Substitutions in a minibinder against a Roseovarius DUF4177 protein

A tyrosine on a β-strand marked the binding site on the target, a DUF4177 domain-containing protein from Roseovarius. The site also took in neighboring strands, a loop and a helix, and faced an 86-residue helical minibinder. All structures and binding changes described here were computed from predicted interfaces, and none was measured.

Target sequence: MPLYEYKVLPAPTRGRKAPGVKTPEARFALGVEDLLNDMGRAGWEYLRTDILPSEERQGLTSTHTVYRSVAVFRREVVIPGTTQTTATDTAPDTAPLTPRSPDVIETD

Starting binder: SRRAEMERNIRRARDIIVELKAEGRSLREILQALADEFAGLPEVHRRVERFMREFAGAPDDAPIRDLILGYVFQHLQGLMERIYAQ

Structure prediction before any mutation:
């Protein structure tokens, strides 16, 4: 039975500039393709996009619901016999939740 | 209230996307449903129609469709919040 690890990223809200691509929507489509291919090269399989409620503070005593679109990926864990860790095959395992996020998600 | 109306409209947009994605509807079908739902909000309706034109040539593969819909939703939420703030 394979083991999986998961990565959840904010869904992109910006696209990629390219020659001859003028609209924000067309730029976004390029950015989506880049994201999927970059994650795929790192071994991540796209699973789904969700729009999830987030209760966020507004002022001192109130909250409100903001919806966040997220992209969910998974990757099969590869366990070598002596293990260099699964992260060592591609990079040192320094995956803090925010600063280590792949540039793929946060490139505009 | 204006705020309560805004929040209902945001939730309705989210629910349409989630429900129709679960039904296996195409990007085009989901955008059309959003346009129909928000025909009474001219600024929102015009934005959805622009999305329909700009994404007409997008691949219909589920990963791409779903990420585009996430983008569409985030922009519609922001637009509705701006309308409320006026």
């Amino acid at each position: 039975m394979p083991l999986y690890e998961y990565k959840v990223l904010p869904a992109p809200t910006r696209g990629r500039k390219a020659p001859g691509v003028k609209t924000p929507e067309a730029r976004f489509a390029l950015g989506v393709e880049d994201l999927l291919n970059d994650m795929g090269r790192a071994g991540w399989e796209y699973l789904r996009t969700d729009i999830l409620p987030s209760e966020e503070r507004q002022g001192l005593t109130s909250t409100h619901t903001v919806y966040r679109s997220v992209a969910v990926f998974r990757r099969e864990v590869v366990i070598p016999g002596t293990t260099q860790t699964t992260a060592t095959d591609t990079a040192p395992d320094t995956a803090p939740l925010t600063p280590r996020s792949p540039d793929v998600i946060e490139t505009d | 209230s204006r705020r309560a109306e805004m929040e209902r409209n945001i939730r309705r947009a989210r629910d349409i996307i989630v429900e129709l994605k679960a039904e296996g509807r195409s990007l085009r079908e989901i955008l059309q449903a959003l346009a129909d739902e928000f025909a009474g909000l001219p600024e929102v309706h015009r934005r959805v129609e622009r999305f329909m034109r700009e994404f007409a040539g997008a691949p219909d593969d589920a990963p791409i469709r779903d990420l585009i819909l996430g983008y569409v939703f985030q922009h519609l939420q922001g637009l509705m919040e701006r309308i409320y703030a006026q």

Step 1 made Y71I in binder helix 4, where Tyr71 lay against target Thr13 and Phe28. Predicted binding worsened, and the starting design remained the running best. Ile71 kept Phe28 but traded Thr13 for target Pro12, suggesting that the longer aromatic side chain better spanned the gap between loop and helix.

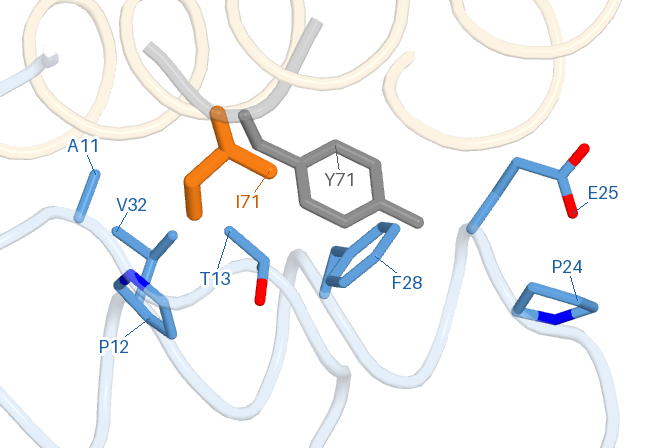
Y71I near target Pro12, Thr13 and Phe28, with the old side chain gray, the new one orange and target residues blue. The close-ups each come from a single predicted structure, whose polar contacts are dashed; a bond that most other predictions lack is treated as absent in the text.

Step 2 made R50Y in binder helix 3, where Arg50 had no lasting contact with the target. The variant was predicted to bind about as strongly as the running best and was not kept. Tyr50 found no stable partner either, which probably explained the indifference.

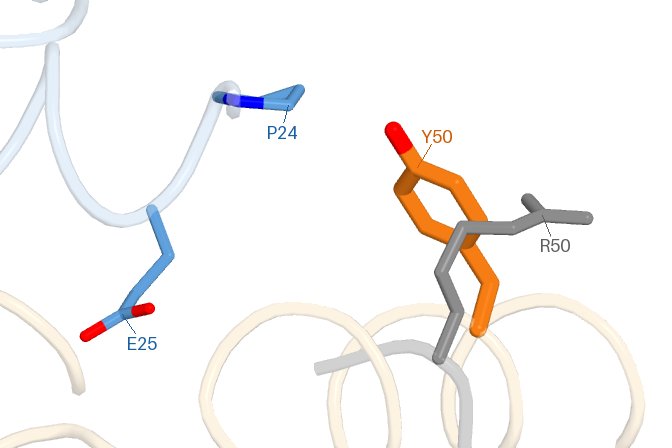
R50Y with target Pro24 and Glu25.

Step 3, E54L, replaced a binder glutamate that rested against the like-charged target Glu25. The prediction was unfavorable, and the substitution was dropped. Leu54 touched target Pro24 instead, so any relief from charge repulsion may have been outweighed by lost packing on Glu25.

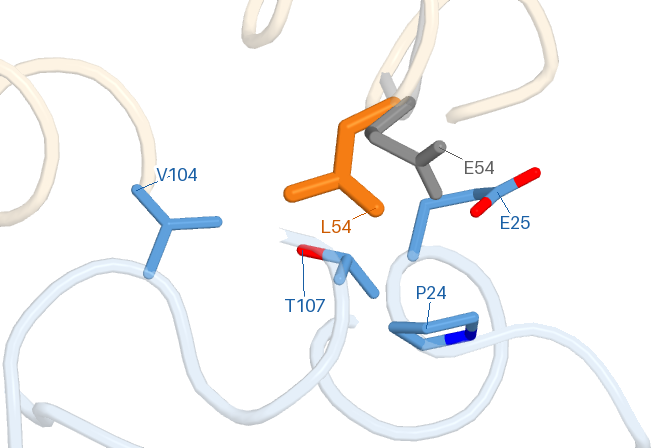
E54L with target Pro24 and Glu25, the old binder laid onto the new pose.

Step 4 made F55H+I64R, where binder Phe55 had contacted target Glu25 and Phe28, and binder Ile64 had contacted target Val32. Predicted affinity rose, and the pair entered the running best. His55 only grazed Glu25, while Arg64 formed a salt bridge with target Glu33. More polar side chains plausibly suited the acidic residues of this target helix, although the step could not separate the two contributions.

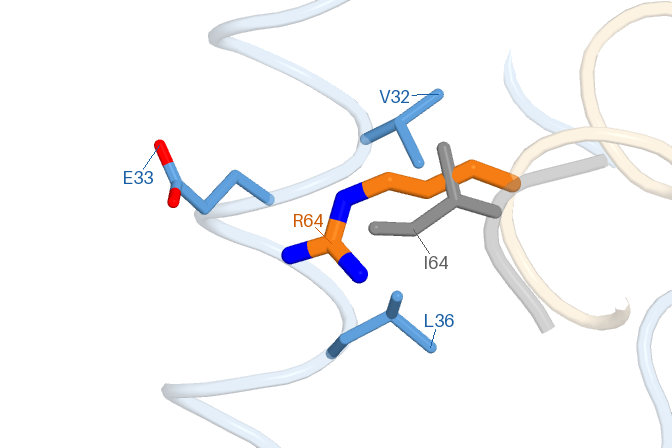
I64R with target Val32, Glu33 and Leu36.

Step 5, E54M, returned to binder Glu54, still beside target Glu25. Modelled binding held steady, and the glutamate stayed. Met54 reached both target Pro24 and Glu25. Neither uncharged replacement had helped, which suggested that the repulsion cost little.

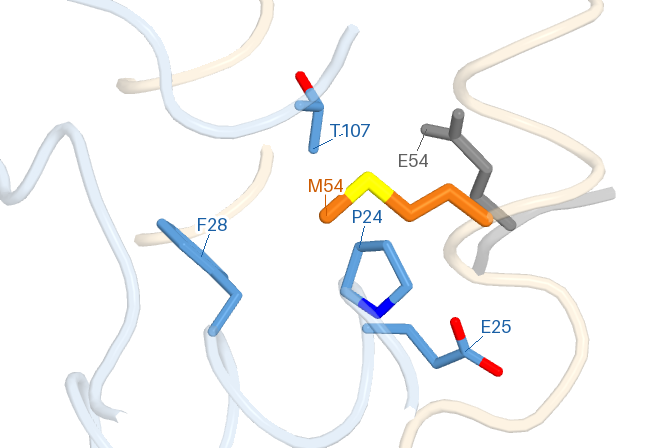
E54M with target Pro24, Glu25 and Phe28.

Step 6 made F73I in binder helix 4, where Phe73 lay across target Ile51 and Tyr67. The variant was predicted to bind far less strongly than the running best and was discarded. Ile73 reached only Ile51, and binder Gln74 exchanged its hydrogen bonds to target Ser69 and the Tyr67 backbone for one to the Ser69 backbone. The ring apparently both covered the strands and helped position its neighbor.

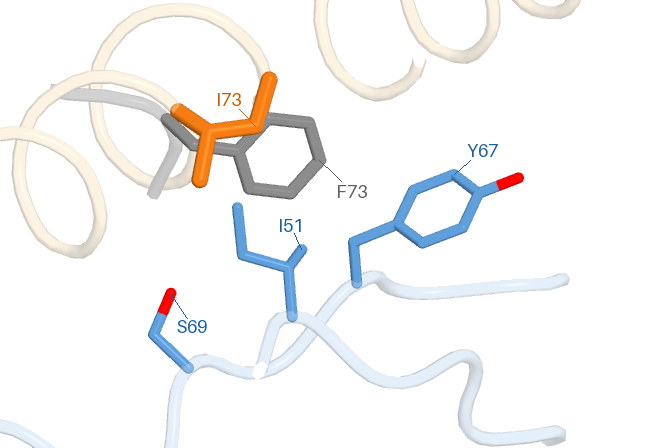
F73I with target Ile51, Tyr67 and Ser69.

Step 7, F73Y, added a hydroxyl to that same ring over target Ile51 and Tyr67. The prediction was strongly unfavorable, and Phe73 stayed. The complex could not be modelled with confidence, so the idea that this snug, nonpolar spot could not accommodate a hydroxyl remained conjecture.

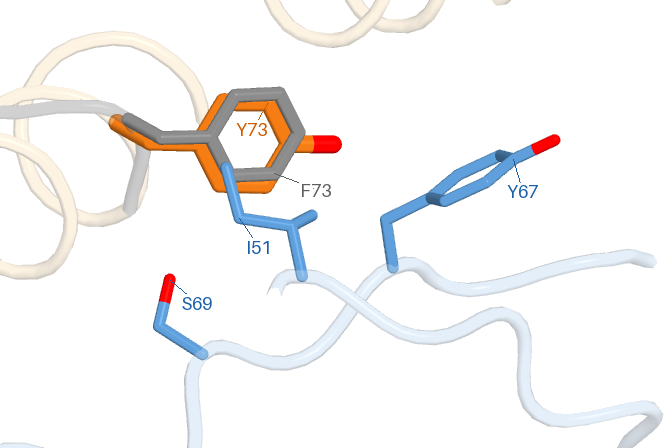
F73Y with target Ile51, Tyr67 and Ser69.

Step 8 made D66H, at a helix 4 aspartate that only brushed target Tyr46 and Thr49. Predicted affinity fell sharply, and the substitution was rejected. His66 brushed the same residues, so the contacts did not explain the loss.

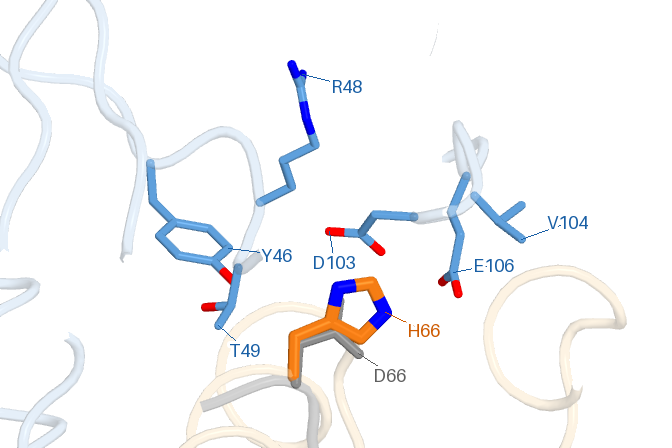
D66H with target Tyr46, Arg48 and Thr49.

Step 9 made I68L, where binder Ile68 sat against target Phe28. Predicted binding improved, and Leu68 was carried forward. It met the same ring, while binder Gln74 shifted its packing from target Arg68 to Thr13. Leucine branches farther from the backbone and generally suits helices better, either of which might have improved the fit.

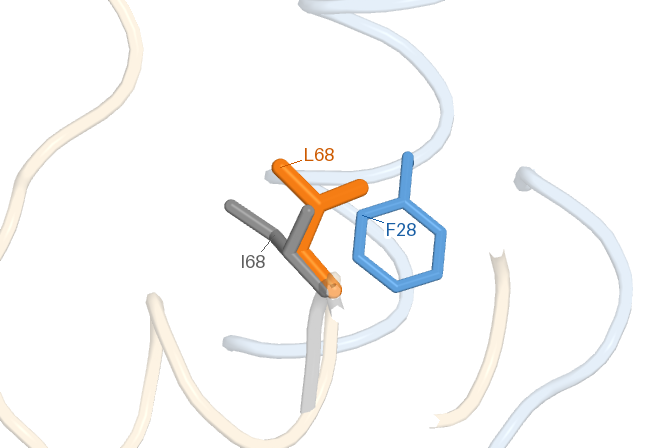
I68L with target Phe28.

Step 10 made R64K. In the running best, binder Arg64 now only skimmed target Val32 and Glu33. The variant was expected to engage the target about as strongly as before and was not kept. Lys64 lay against Glu33 and formed a salt bridge with it, suggesting that either positive side chain would serve.

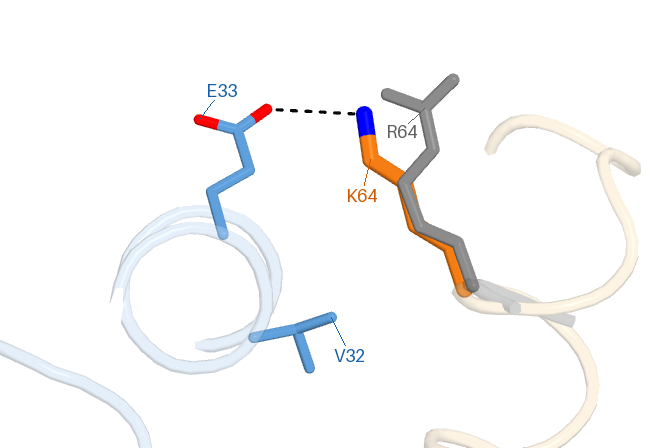
R64K with target Val32 and Glu33.

Step 11 made R14H+H55F. Arg14, in binder helix 1, hydrogen-bonded to the target Ile51 backbone and leaned on Ile51 and Tyr67, while binder His55 touched target Glu25. The prediction was unfavorable, and both substitutions were dropped. His14 preserved the arginine's contacts, and Phe55 met target Pro24, Glu25 and Phe28. The broader packing did not explain the decline, and this step alone could not assign it to either substitution.

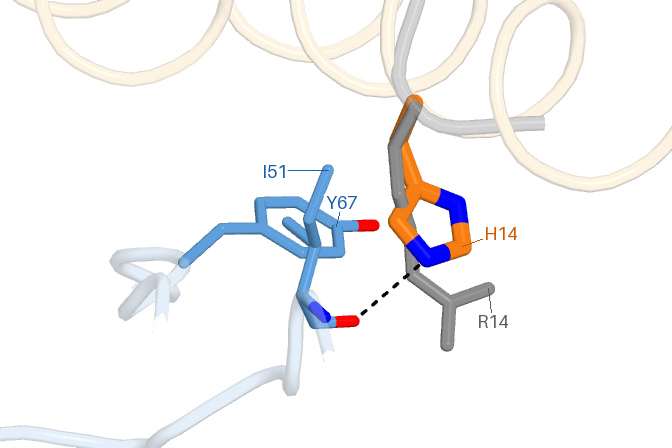
R14H with target Ile51 and Tyr67.

Step 12 made Q74L. Binder Gln74 touched target Thr13 and Ser69, and hydrogen-bonded to Ser69 and the Tyr67 backbone. Computed affinity fell, and the glutamine stayed. Leu74 kept only the packing against Ser69. The likely cause was that a hydrocarbon side chain could not satisfy the strand's polar groups.

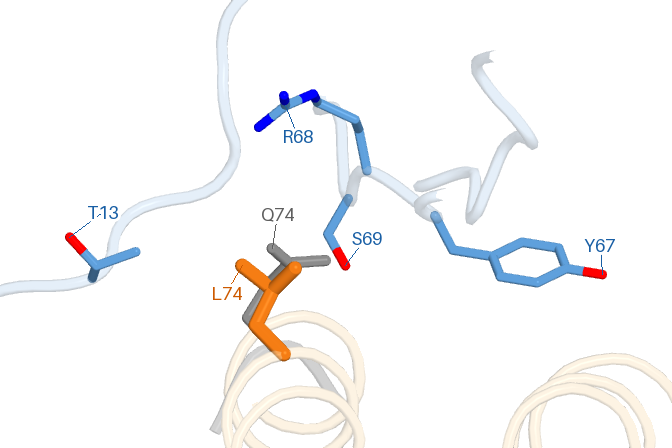
Q74L with target Thr13, Tyr67, Arg68 and Ser69.

Step 13 made H55F alone, restoring the binder's starting residue where His55 touched target Glu25. Predicted binding worsened greatly, and His55 was retained. Phe55 also touched Glu25, so the difference probably lay in chemistry, with a smaller, polar ring better suited to an acidic neighbor. This reversal isolated a contribution from His55, at least alongside binder Arg64 and Leu68.

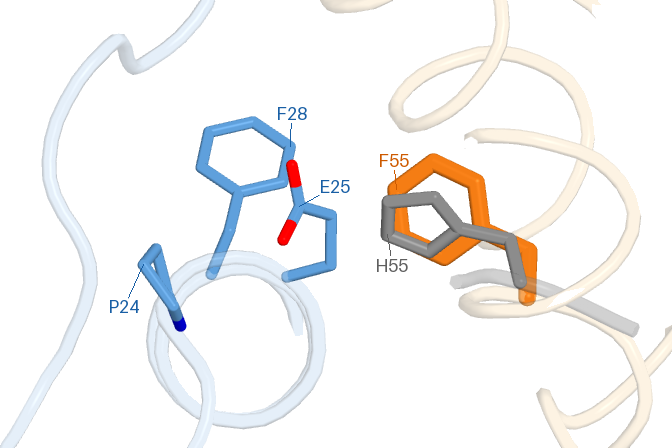
H55F with target Pro24, Glu25 and Phe28.

Step 14 made A58H, at a binder loop residue with no persistent target contact. The variant was predicted to bind about as well as the running best and was set aside. His58 reached target Phe28 and Ala29, and binder Arg64 gained target Val32, but binder Gln74 lost target Thr13. These changes may have cancelled out.

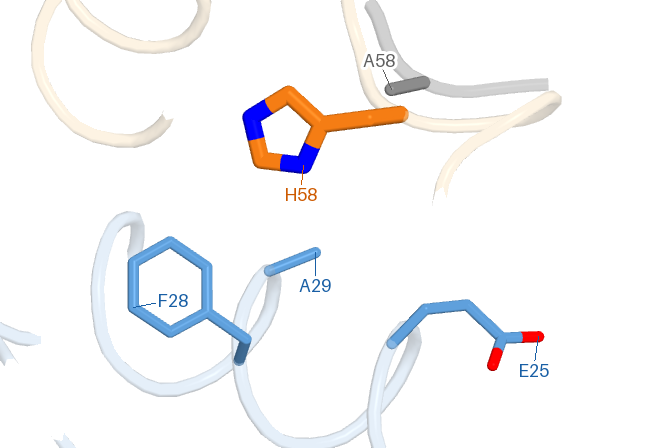
A58H with target Glu25, Phe28 and Ala29.

Step 15 made H55F+I83V, where binder His55 rested on target Glu25 and binder Ile83 had no regular partner on the target. The prediction was strongly unfavorable, and neither was kept. Phe55 again met Glu25, Val83 remained unengaged, and binder Gln74 moved from target Thr13 to Arg68. Given step 13, H55F was probably enough to explain the loss.

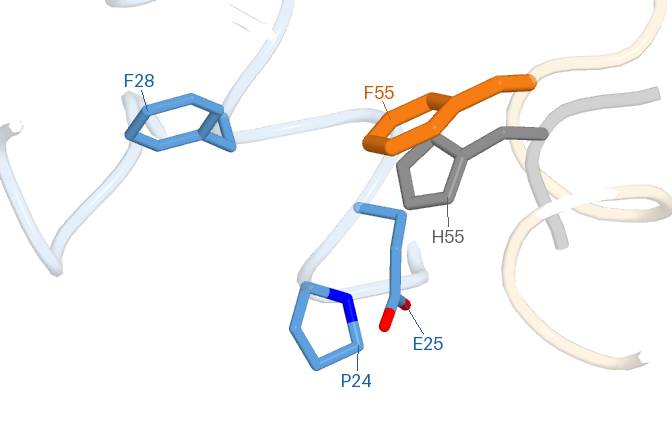
H55F with target Pro24, Glu25 and Phe28.

Step 16 made R14H+A58V, changing the binder arginine on target Ile51 and Tyr67 together with the free loop alanine. Predicted affinity stayed about where it was, and the running best was unchanged. His14 kept the arginine's contacts, and the backbones of binder Gly57 and Val58 hydrogen-bonded to target Glu25. Among other shifts, binder His55 moved to target Phe28 and binder Leu67 lost target Leu36, with no evident net benefit.

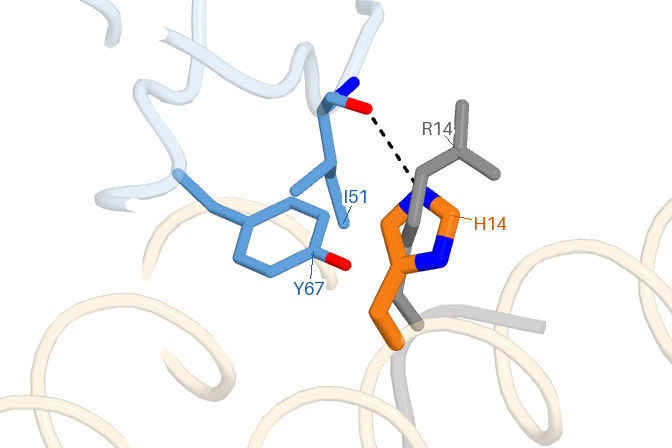
R14H with target Ile51 and Tyr67.

Step 17 made R14H+H75Q, changing the same arginine along with binder His75, which hydrogen-bonded to the target Thr13 backbone. Modelled binding was steady, and the pair was not adopted. His14 again held target Ile51 and Tyr67, whereas Gln75 made no lasting contact and binder Gln74 also left Thr13. The His75 hydrogen bond thus appeared dispensable, unless His14 had compensated.

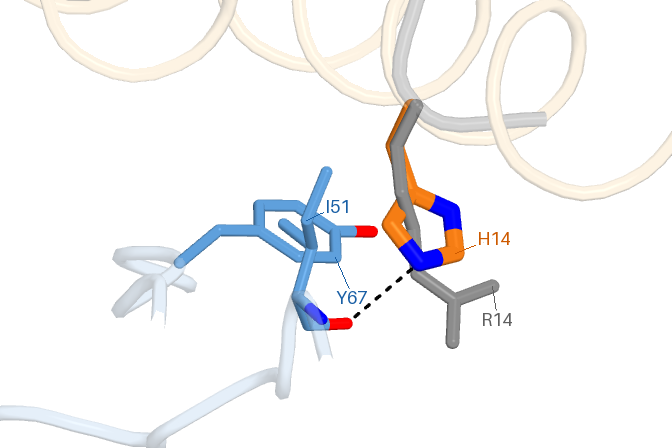
R14H with target Ile51 and Tyr67.

Step 18 made A62G in the binder loop before helix 4, where Ala62 lightly touched target Tyr46. The variant was predicted to engage the target more strongly and became the running best. Gly62 had no stable contact of its own. However, target Glu25 gained a salt bridge from binder Arg64 and a hydrogen bond from the binder Gly57 backbone. Binder His55 also settled on target Phe28, while binder Leu67 lost target Leu36. Glycine's backbone freedom may have let the loop and its neighbors reseat around Glu25.

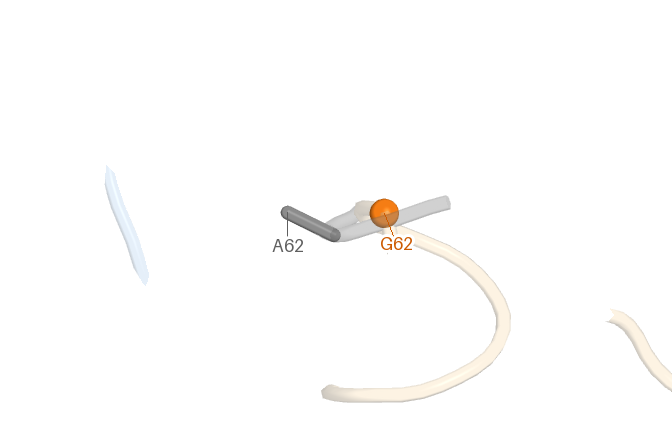
A62G, with no target residue close enough to be drawn.

Step 19 made H55I, with binder His55 now against target Phe28. The prediction was strongly unfavorable, and the histidine stayed. Ile55 lay on target Glu25 instead, the backbones of binder Gly57 and Ala58 lost their hydrogen bonds to that glutamate, and binder Arg64 paired with target Glu33. As with phenylalanine, a nonpolar side chain seemed poorly suited beside Glu25.

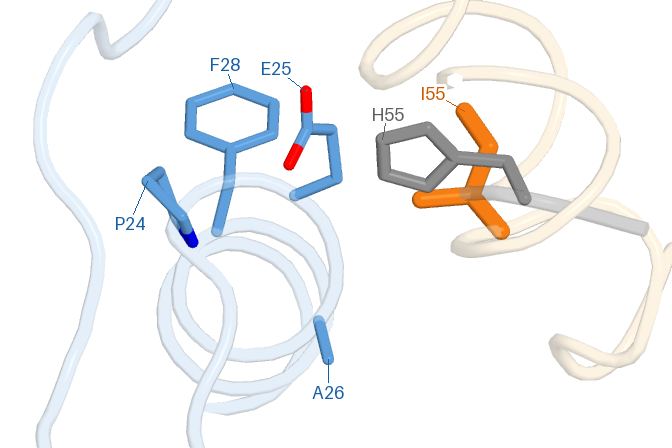
H55I with target Pro24, Glu25, Ala26 and Phe28.

The best design overall was that of step 18, carrying F55H+A62G+I64R+I68L. It was predicted to bind far better than the start, and its interface was modelled with confidence.

Final binder: SRRAEMERNIRRARDIIVELKAEGRSLREILQALADEFAGLPEVHRRVERFMREHAGAPDDGPRRDLLLGYVFQHLQGLMERIYAQ

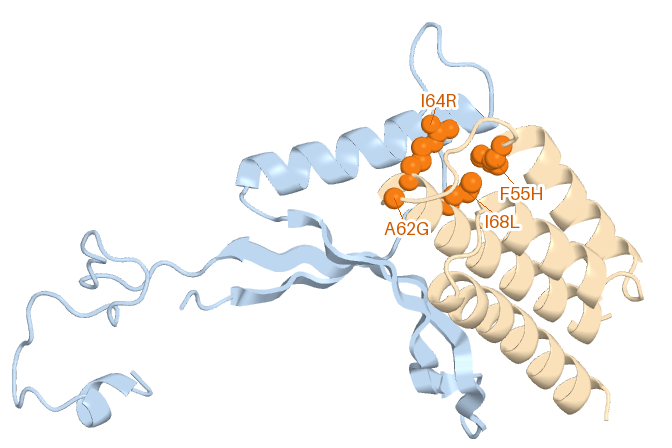
The whole final complex, with the target pale blue, the binder pale orange and side chains that differ from the start as orange spheres.

On the target's strands, the predictions favored binder Phe73 over target Ile51 and Tyr67, with binder Gln74 hydrogen-bonding to target Ser69 and the Tyr67 backbone. Binder Ile10, Ile17, Lys21, Gly70 and Gln77 also contacted these strands but were never varied. Around target Phe28 and Glu25, the predictions favored a binder with aromatic Tyr71, leucine at 68, polar His55 and a flexible glycine at 62. Arginine and lysine served about equally at binder position 64, and Asp66 was preferred to histidine for reasons the contacts did not reveal.

The predictions argued against shrinking or hydroxylating the binder's Phe73, shortening Tyr71 to isoleucine, placing leucine at 54 or 74, and placing nonpolar residues at 55. The substitutions tried at binder positions 14, 50, 58 and 75 appeared to be tolerated, some only tested in pairs, but brought no predicted gain even when they added contacts.